# Single swaps in a nanobody against the mite allergen Blo t 5

Target, Blo t 5: MKFAIVLIACFAASVLAQEHKPKKDDFRNEFDHLLIEQANHAIEKGEHQLLYLQHQLDELNENKSKELQEKIIRELDVVCAMIEGAQGALERELKRTDLNILERFNYEEAQTLSKILLKDLKETEQKVKDIQTQ

Starting nanobody (VHH): EVQLLESGGGLVQPGGSLRLSCAASGFFIIYKAMSWVRQAPGKGPEWVSGIGAARGITYYADSVKGRFTISRDNSKNTLYLQMNSLRAEDTAVYYCARLRGFLFFGDIEYRGQGTLVTVSS

The two are predicted to dock like this:
């Protein structure tokens, strides 16, 4: 891993200095590119839901609406399911023996992020469920 | 809305140290690859250092390796650059940058206003 990390850092320095050029060389085939984009999308949706939820929690604590509580829980369930779907695909891909160093790094990052994000979403969902409504 | 606010720049003698900070808002720093980019007067931008999402694996340009340390505090949503053994050629405006998603090789999506570092006797 030290050798691979050094190569990635050298490659990153070259690419980031050319800020206006998209990075196509990070993806070896179209399927791997699509999977990473889908994982990133799911993680971004989860992150946005967490940010939005901070405001919804303030509203729920003030008005104590059971309808709002149930709506928030449904929205969180949908986002969690999306992330869990991405996790399943990533888990299958990480069993491959033909991943290059960069592909494996990206899949492992996505897997780690989805795990952290799910934990945060589910902990927050429990806080929403614990709010006494009506 | 995404905001990145750099601070900690200033005038320092060669061999000295500075710590730059970048306070992030509108997103959680743990989910994004982040970097420091600098621009010396009359020069184009130069990538300095990056930190990956989640696991926080760090990367450095050869010109700063061993002297600079990138880090973050996820609870404060803040990115740092510790700069030691500063040289005149480190003089530049330093920008905190958020990359697209968790990929550290993607385009820069957001950049802060910058903080000036001047290394001079």
């Amino acid at each position: 891993m030290k050798f691979a990390i050094v190569l990635i850092a050298c490659f990153a320095a070259s690419v980031l200095a050319q800020e206006h050029k998209p990075k196509k060389d990070d993806f070896r085939n179209e399927f791997d590119h699509l999977l990473i984009e889908q994982a990133n999308h799911a993680i971004e949706k989860g992150e946005h839901q967490l940010l939005y939820l901070q405001h919804q929690l303030d509203e729920l604590n003030e008005n104590k609406s059971k309808e709002l509580q149930e709506k928030i829980i449904r929205e969180l369930d949908v986002v969690c399911a999306m992330i869990e779907g991405a996790q399943g695909a990533l888990e299958r891909e990480l069993k491959r023996t033909d991943l290059n160093i960069l592909e494996r790094f990206n899949y492992e990052e996505a897997q780690t992020l989805s795990k952290i994000l799910l934990k945060d979403l589910k902990e927050t969902e429990q806080k929403v469920k614990d709010i006494q409504t009506q | 809305e995404v905001q990145l606010l750099e601070s900690g720049g200033g005038l320092v003698q060669p061999g000295g140290s500075l710590r730059l900070s970048c306070a992030a808002s509108g997103f959680f720093i743990i989910y994004k690859a982040m970097s420091w980019v600098r621009q010396a007067p009359g020069k184009g931008p130069e990538w300095v250092s990056g930190i990956g999402a989640a696991r926080g694996i760090t990367y450095y340009a050869d010109s700063v390796k061993g002297r600079f340390t990138i880090s973050r505090d996820n609870s404060k949503n803040t990115l740092y650059l510790q700069m030691n053994s500063l040289r005149a050629e480190d003089t530049a405006v330093y920008y905190c940058a958020r990359l697209r998603g968790f990929l550290f090789f993607g385009d820069i999506e957001y950049r802060g206003q910058g903080t000036l570092v001047t290394v001079s006797s």

Numbering is sequential along each chain and follows no antibody scheme. The site lay mainly across two helical stretches of the target, Ile36 to Leu51 and Leu102 to Asp120, with further contacts near the N terminus. Hydrophobic residues such as Ile43, Ala110 and Leu113 sat among acidic ones, including Glu47, Glu109 and Asp120. The binder's CDR1 lay by target Glu47 and Asp120, CDR2 ran along target Phe105 to Leu113, and CDR3 reached both stretches.

All structures and changes in binding described here were computed, and none was measured. Each trial made one swap in the reference, meaning the best design up to that point.

## Trial 1: Ala54Met

Ala54 in CDR2, which rested against target Thr112 and Leu113, became methionine. The variant was predicted to bind far more weakly, and the starting design remained the reference. No reliable pose emerged, so new contacts could not be assigned. The alanine probably sat too close to the helix to allow a long side chain.

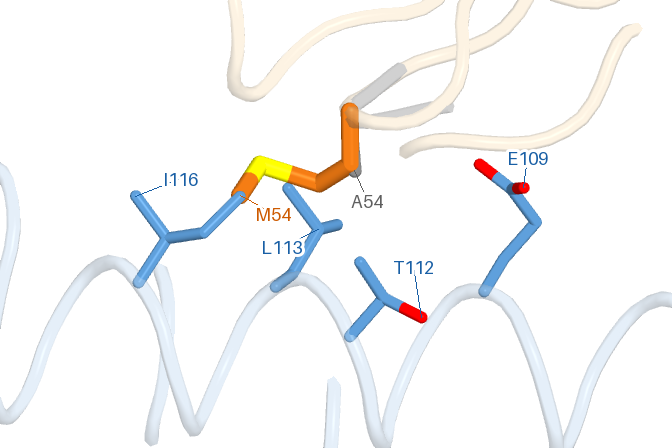
Ala54Met laid onto the reference pose beside target Glu109, Thr112, Leu113 and Ile116, with the old side chain gray, the new one orange and target residues blue. The close-ups each come from a single predicted structure, whose polar contacts are dashed; only those that persist from model to model count as bonds in the text.

## Trial 2: Gly52Ser

Serine replaced CDR2 Gly52, which only grazed target Glu109. This variant ranked better and became the reference. Ser52 lay against target Phe105 in a shifted pose. Binder Tyr59 also reached that ring, Trp47 met target Phe11, and the Ala53 backbone hydrogen-bonded to target Glu109. These gains apparently outweighed the loss of binder Lys32's salt bridge to target Glu44 and binder Arg55's packing against target Phe105.

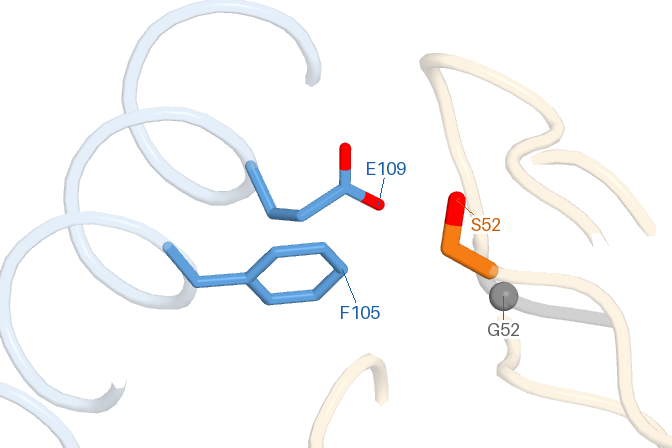
Gly52Ser with target Phe105 and Glu109.

## Trial 3: Phe102Ile

Phe102 in CDR3 spanned both helical stretches, touching target Ile36, Asn40, Ile43, Glu109, Ala110 and Leu113. Swapping it for isoleucine was expected to reduce affinity. Ile102 retained only Ala110 and Leu113 of those partners, and binder Arg100 lost its salt bridge to target Glu37. Hydrophobicity alone seemed insufficient, since the shorter, branched side chain lacked the ring's reach.

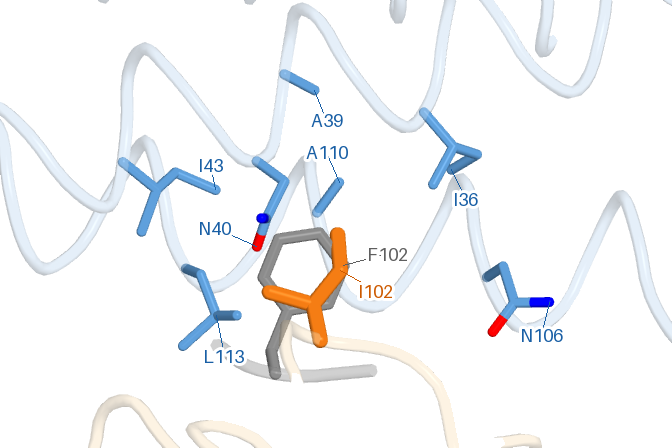
Phe102Ile among target Ile36, Asn40, Ile43, Ala110 and Leu113.

## Trial 4: Ala54Lys

Lysine was tried at binder Ala54, which touched target Thr112 and Leu113 and by now made a backbone hydrogen bond to target Glu109. The design ranked far worse and could not be placed with confidence. A positive charge might have suited the nearby glutamate, but as with methionine, lack of room was the likely obstacle.

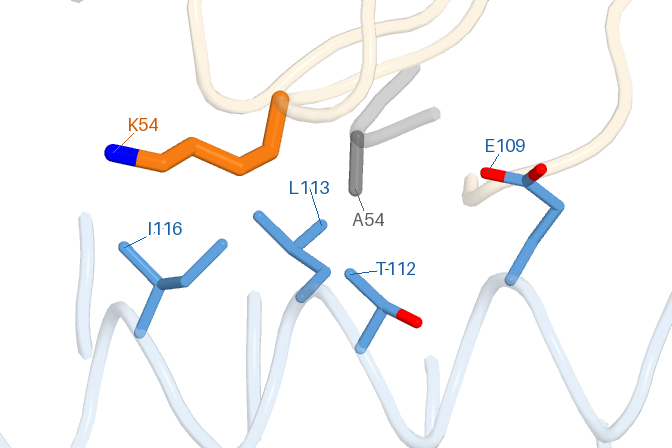
Ala54Lys beside target Glu109, Thr112, Leu113 and Ile116.

## Trial 5: Gly101Val

Gly101 in CDR3, in faint contact with target Asn40 and Glu44, was changed to valine. Predicted binding was much weaker. Val101 merely brushed Asn40. Binder Lys32 regained its salt bridge to target Glu44, but binder Phe28 and Tyr59 stopped packing against target Glu47 and Phe105, respectively. These contacts hardly explained so large a drop; the loop may have needed a backbone conformation that glycine adopts easily.

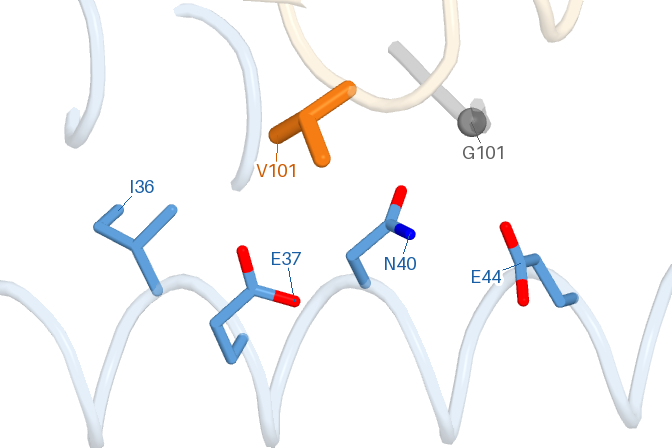
Gly101Val near target Ile36, Glu37, Asn40 and Glu44.

## Trial 6: Lys32His

Lys32 in CDR1 formed a salt bridge with target Glu47. Its replacement by histidine was expected to enhance affinity, and the swap joined Ser52 in the reference. His32 both hydrogen-bonded to Glu47 and packed against it. A compact polar ring may have fitted this glutamate better than a flexible charged chain, even though some packing was lost elsewhere, including that of binder Phe102 against target Ile36.

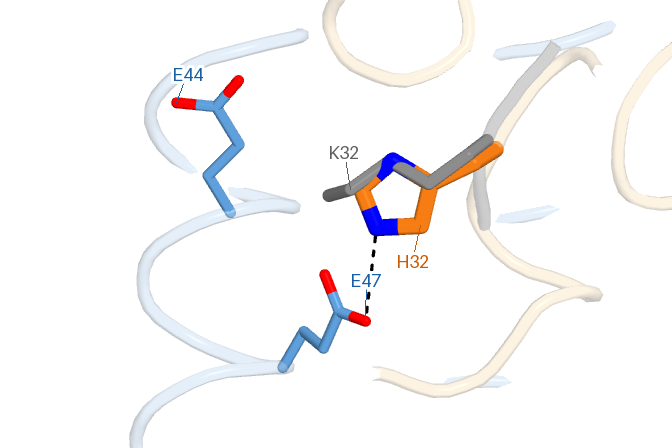
Lys32His with target Glu44 and Glu47.

## Trial 7: Arg100Leu

Leucine took the place of CDR3 Arg100, the salt-bridge partner of target Glu37. The variant ranked worse. Leu100 found no stable contact with the target, and binder Ile57 came away from target Phe105. The simplest reading was that a useful charge pair had been removed with nothing to replace it.

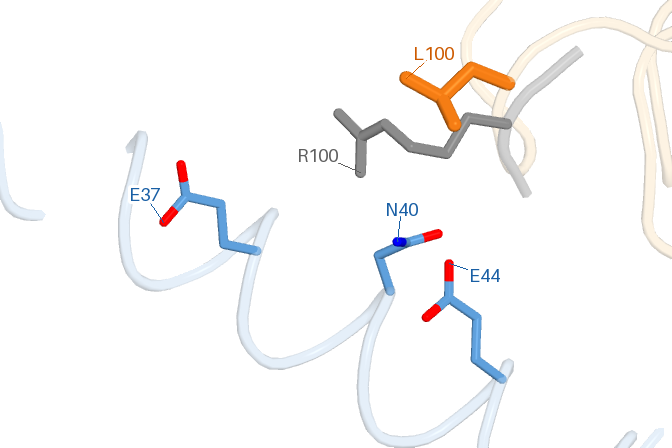
Arg100Leu near target Glu37, Asn40 and Glu44.

## Trial 8: Gly106Asp

Gly106 in CDR3, which scarcely reached target Ile8, became aspartate. The ranking was essentially unchanged, so the reference kept its glycine. In a shifted pose, Asp106 only skimmed target Pro22. Binder Leu103 picked up target Asn106, while framework Arg111 lost target Phe3. The position was probably too peripheral for the added charge to matter.

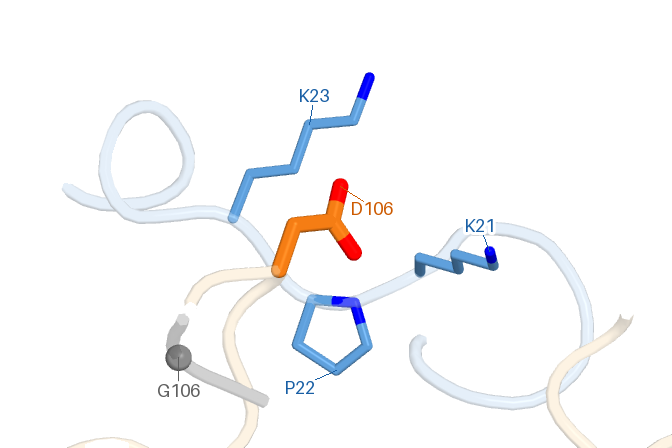
Gly106Asp near target Lys21, Pro22 and Lys23, with the old binder laid onto the new pose.

## Trial 9: Phe102Gln

Binder Phe102 now contacted target Ala39, Asn40, Ile43, Asn106, Ala110 and Leu113, with a backbone hydrogen bond to Asn40. With glutamine there, the nanobody was predicted to bind far more weakly. Gln102 hydrogen-bonded to Asn40 but packed only against Leu113. The pose moved, and binder Ala53, Arg55 and Arg100 lost polar links to the target. Like isoleucine, glutamine covered less of this patch, and its polarity probably added to the cost.

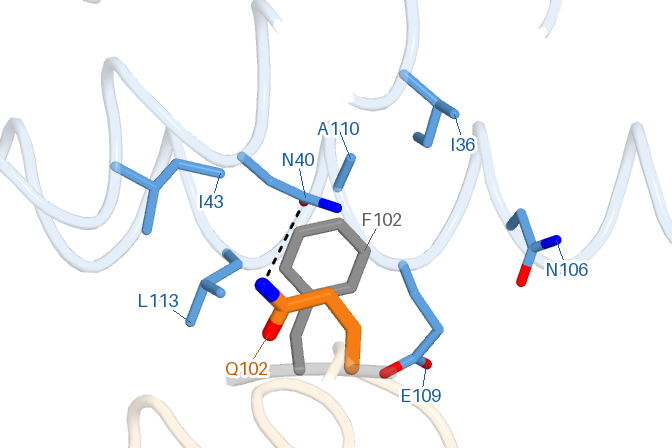
Phe102Gln among target Asn40, Ile43, Asn106, Ala110 and Leu113.

## Trial 10: Gly26Lys

Lysine was placed at CDR1 Gly26, which had only a glancing contact with target Leu51. Expected affinity stayed about level, and the swap was not kept. Lys26 touched Leu51 just as lightly and formed no salt bridge, suggesting that positive charge offered little without an acidic partner in reach.

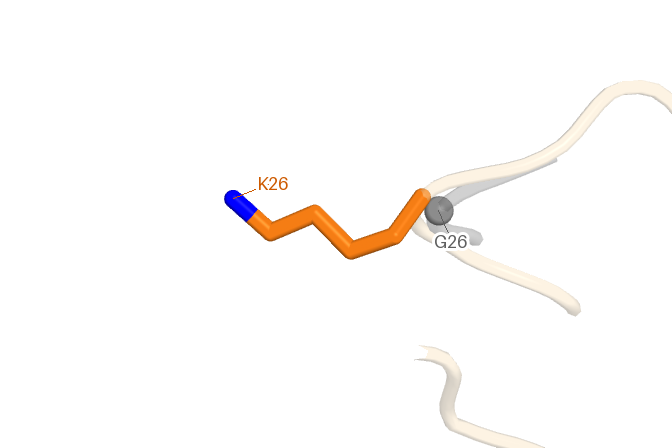
Gly26Lys, with no target residue close enough to be drawn.

## Trial 11: Phe105Asp

The binder's own Phe105, in CDR3, leaned on target Ala12 and was swapped for aspartate. The variant ranked about the same, leaving the reference in place. Asp105 made only marginal contact with target Ile8, Phe11, Leu102 and Asn106. Binder Phe102 regained target Ile36 but lost its backbone hydrogen bond to target Asn40. Tolerance of such different chemistry implied that the ring at position 105 contributed little.

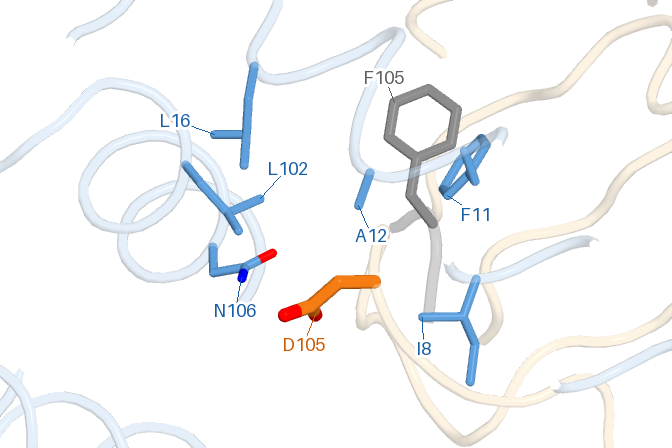
Binder Phe105Asp near target Ile8, Phe11, Ala12, Leu102 and Asn106.

## Trial 12: Tyr31His

Tyr31 in CDR1 lay against target Glu47, Leu113 and Leu117 and hydrogen-bonded to target Asp120. Histidine in its place was expected to reduce affinity sharply. The pose shifted, and His31 hydrogen-bonded to Glu47 while still packing against it and Leu113, but reached neither Leu117 nor Asp120. The smaller ring seemed unable to span the distance that tyrosine covered.

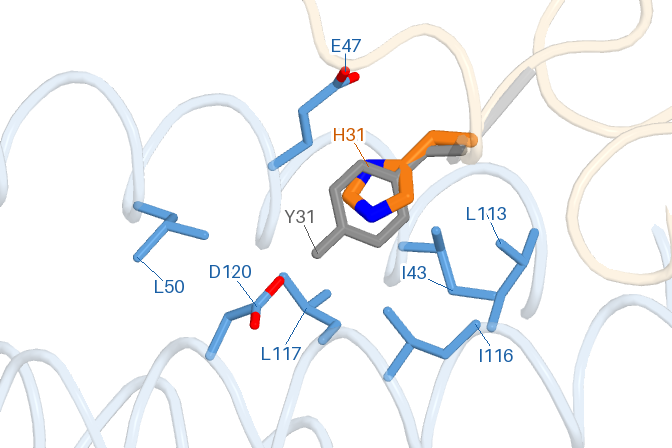
Tyr31His with target Glu47, Leu113, Leu117 and Asp120.

## Trial 13: Phe104Leu

Phe104 in CDR3, which touched target Phe105, became leucine. Predicted binding hardly changed, and the reference stood. Leu104 had no lasting target contact in the shifted pose, where binder Phe102 gained target Ile36 and binder Arg111 lost target Phe3. Either the contact between the rings was worth little or the rearrangement made up for it.

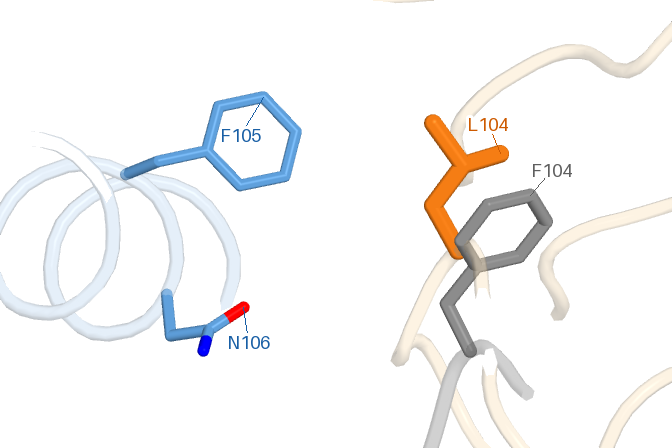
Phe104Leu beside target Phe105 and Asn106.

## Trial 14: Tyr31Arg

Arginine replaced binder Tyr31, whose ring met target Glu47, Leu113 and Leu117 and whose hydrogen bond went to target Asp120. The design ranked far worse. It gave no trustworthy pose from which to read contacts. Despite the acidic neighbors, a flexible, charged side chain was probably a poor substitute for a ring lying over leucines.

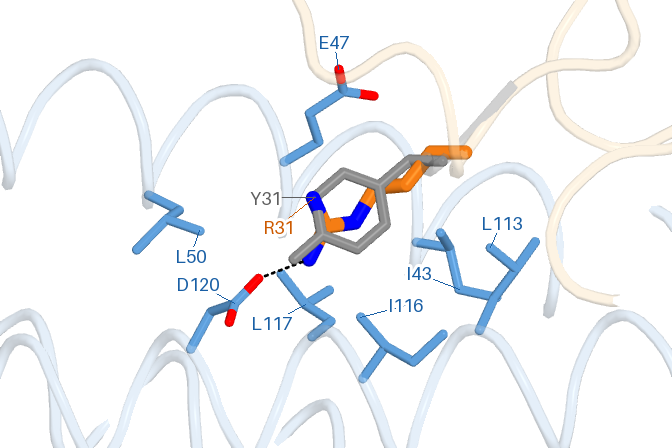
Tyr31Arg near target Glu47, Leu113, Leu117 and Asp120.

## Trial 15: Tyr31Trp

The same tyrosine, stretching from target Glu47 past Leu113 and Leu117 to Asp120, was changed to tryptophan. This nanobody was predicted to bind much more weakly. Trp31 kept the packing partners and added target Ile116, but made no hydrogen bond to Asp120. Together with histidine and arginine, it suggested that the site favored tyrosine's particular combination of ring size and terminal hydroxyl.

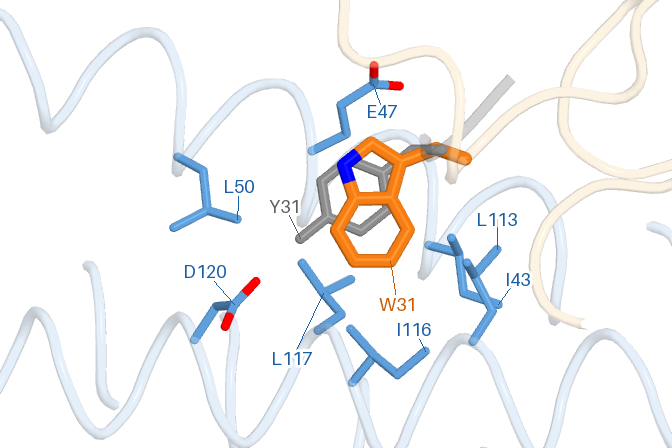
Tyr31Trp among target Glu47, Leu113, Ile116, Leu117 and Asp120.

## Trial 16: Phe105Val

Valine was tried at binder Phe105, which still rested on target Ala12. The variant ranked roughly level with the reference and was not carried forward. Val105 met target Leu102 in a shifted pose, and binder Phe102 again reached target Ile36. As with aspartate, this part of CDR3 appeared to make few demands on its side chain.

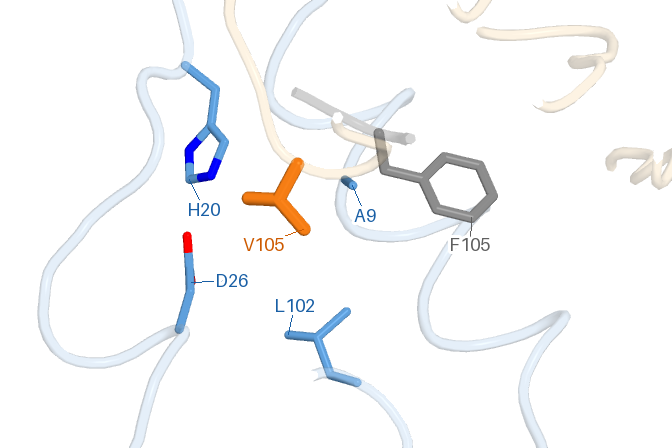
Binder Phe105Val with target Ala9, His20, Asp26 and Leu102, the old binder laid onto the new pose.

## Trial 17: Ala53Lys

Ala53 in CDR2 touched target Leu113 and hydrogen-bonded through its backbone to target Glu109. The swap to lysine was expected to reduce affinity greatly. No dependable pose was obtained, so the cause remained uncertain. As at neighboring position 54, a long side chain may have kept the loop backbone from approaching the helix.

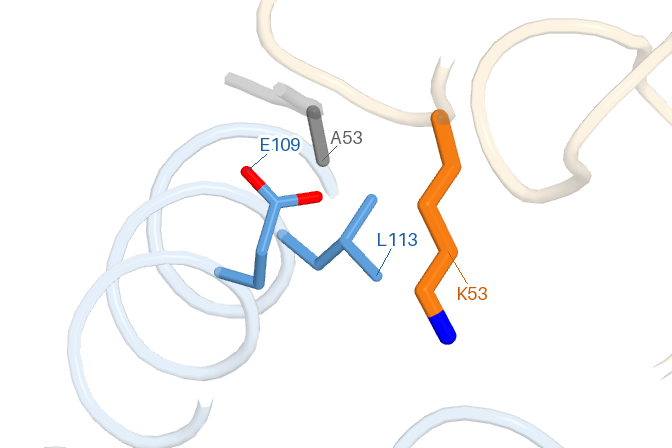
Ala53Lys beside target Glu109 and Leu113.

## Trial 18: Phe28Lys

Lysine replaced CDR1 Phe28, which packed against target Leu50 and Leu51 and made a backbone hydrogen bond to target Glu47. The variant was predicted to bind more tightly and became the reference. Lys28 gave up Leu50, kept the other contacts and formed a salt bridge with target Asp120. Binder Tyr31 also gained target Ile116, and the backbones of binder Arg100 and Gly101 hydrogen-bonded to target Asn40 and Glu44, respectively. The new charge pair, helped by these adjustments, probably outweighed the lost packing.

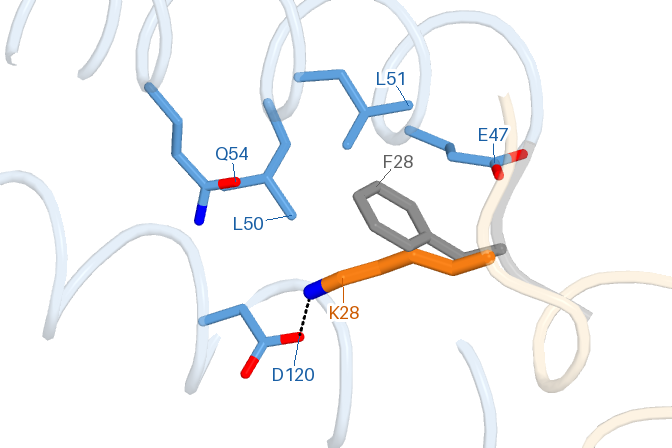
Phe28Lys with target Glu47, Leu50, Leu51, Gln54 and Asp120.

## The final design

The best design overall was Phe28Lys/Lys32His/Gly52Ser. It ranked far better than the start, and its interface was predicted with moderate confidence.

Final nanobody: EVQLLESGGGLVQPGGSLRLSCAASGFKIIYHAMSWVRQAPGKGPEWVSGISAARGITYYADSVKGRFTISRDNSKNTLYLQMNSLRAEDTAVYYCARLRGFLFFGDIEYRGQGTLVTVSS

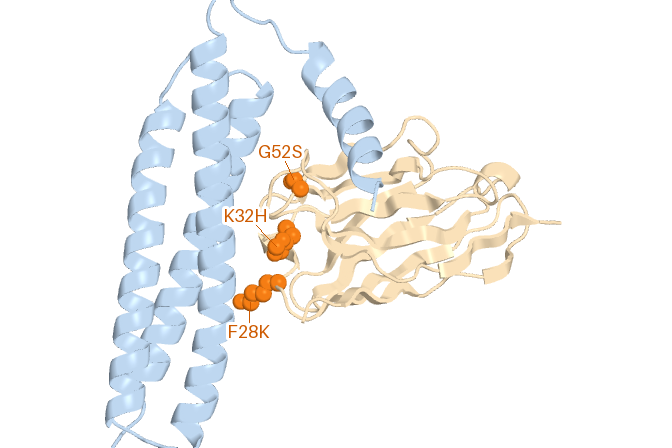
The final complex, with the target pale blue, the binder pale orange and the side chains changed by Phe28Lys/Lys32His/Gly52Ser as orange spheres.

## What Blo t 5 wants from a binder

The predictions favored two aromatic anchors on the binder: phenylalanine at 102, covering the patch around target Ile43, Ala110 and Leu113, and tyrosine at 31, lying over target Leu113 and Leu117 while hydrogen-bonding to Asp120. Every replacement tried at either position ranked worse, including other rings at 31.

They also favored small binder residues close to the helices: serine at 52 against target Phe105, alanine at 53 and 54 by target Glu109 and Leu113, and glycine at 101. The acidic residues around this core were best met by well-placed polar partners, with binder Lys28 facing target Asp120, His32 facing Glu47 and Arg100 facing Glu37. Binder positions 26, 104, 105 and 106 tolerated the swaps tried but gained nothing from them.

By these predictions, the changes to avoid were added bulk at binder positions 53, 54 and 101, replacement of either anchor, and removal of the charge at 100. Positive charge was no general remedy on this acidic surface, as an added lysine helped only at 28, where it appeared to have both room and a carboxylate within reach.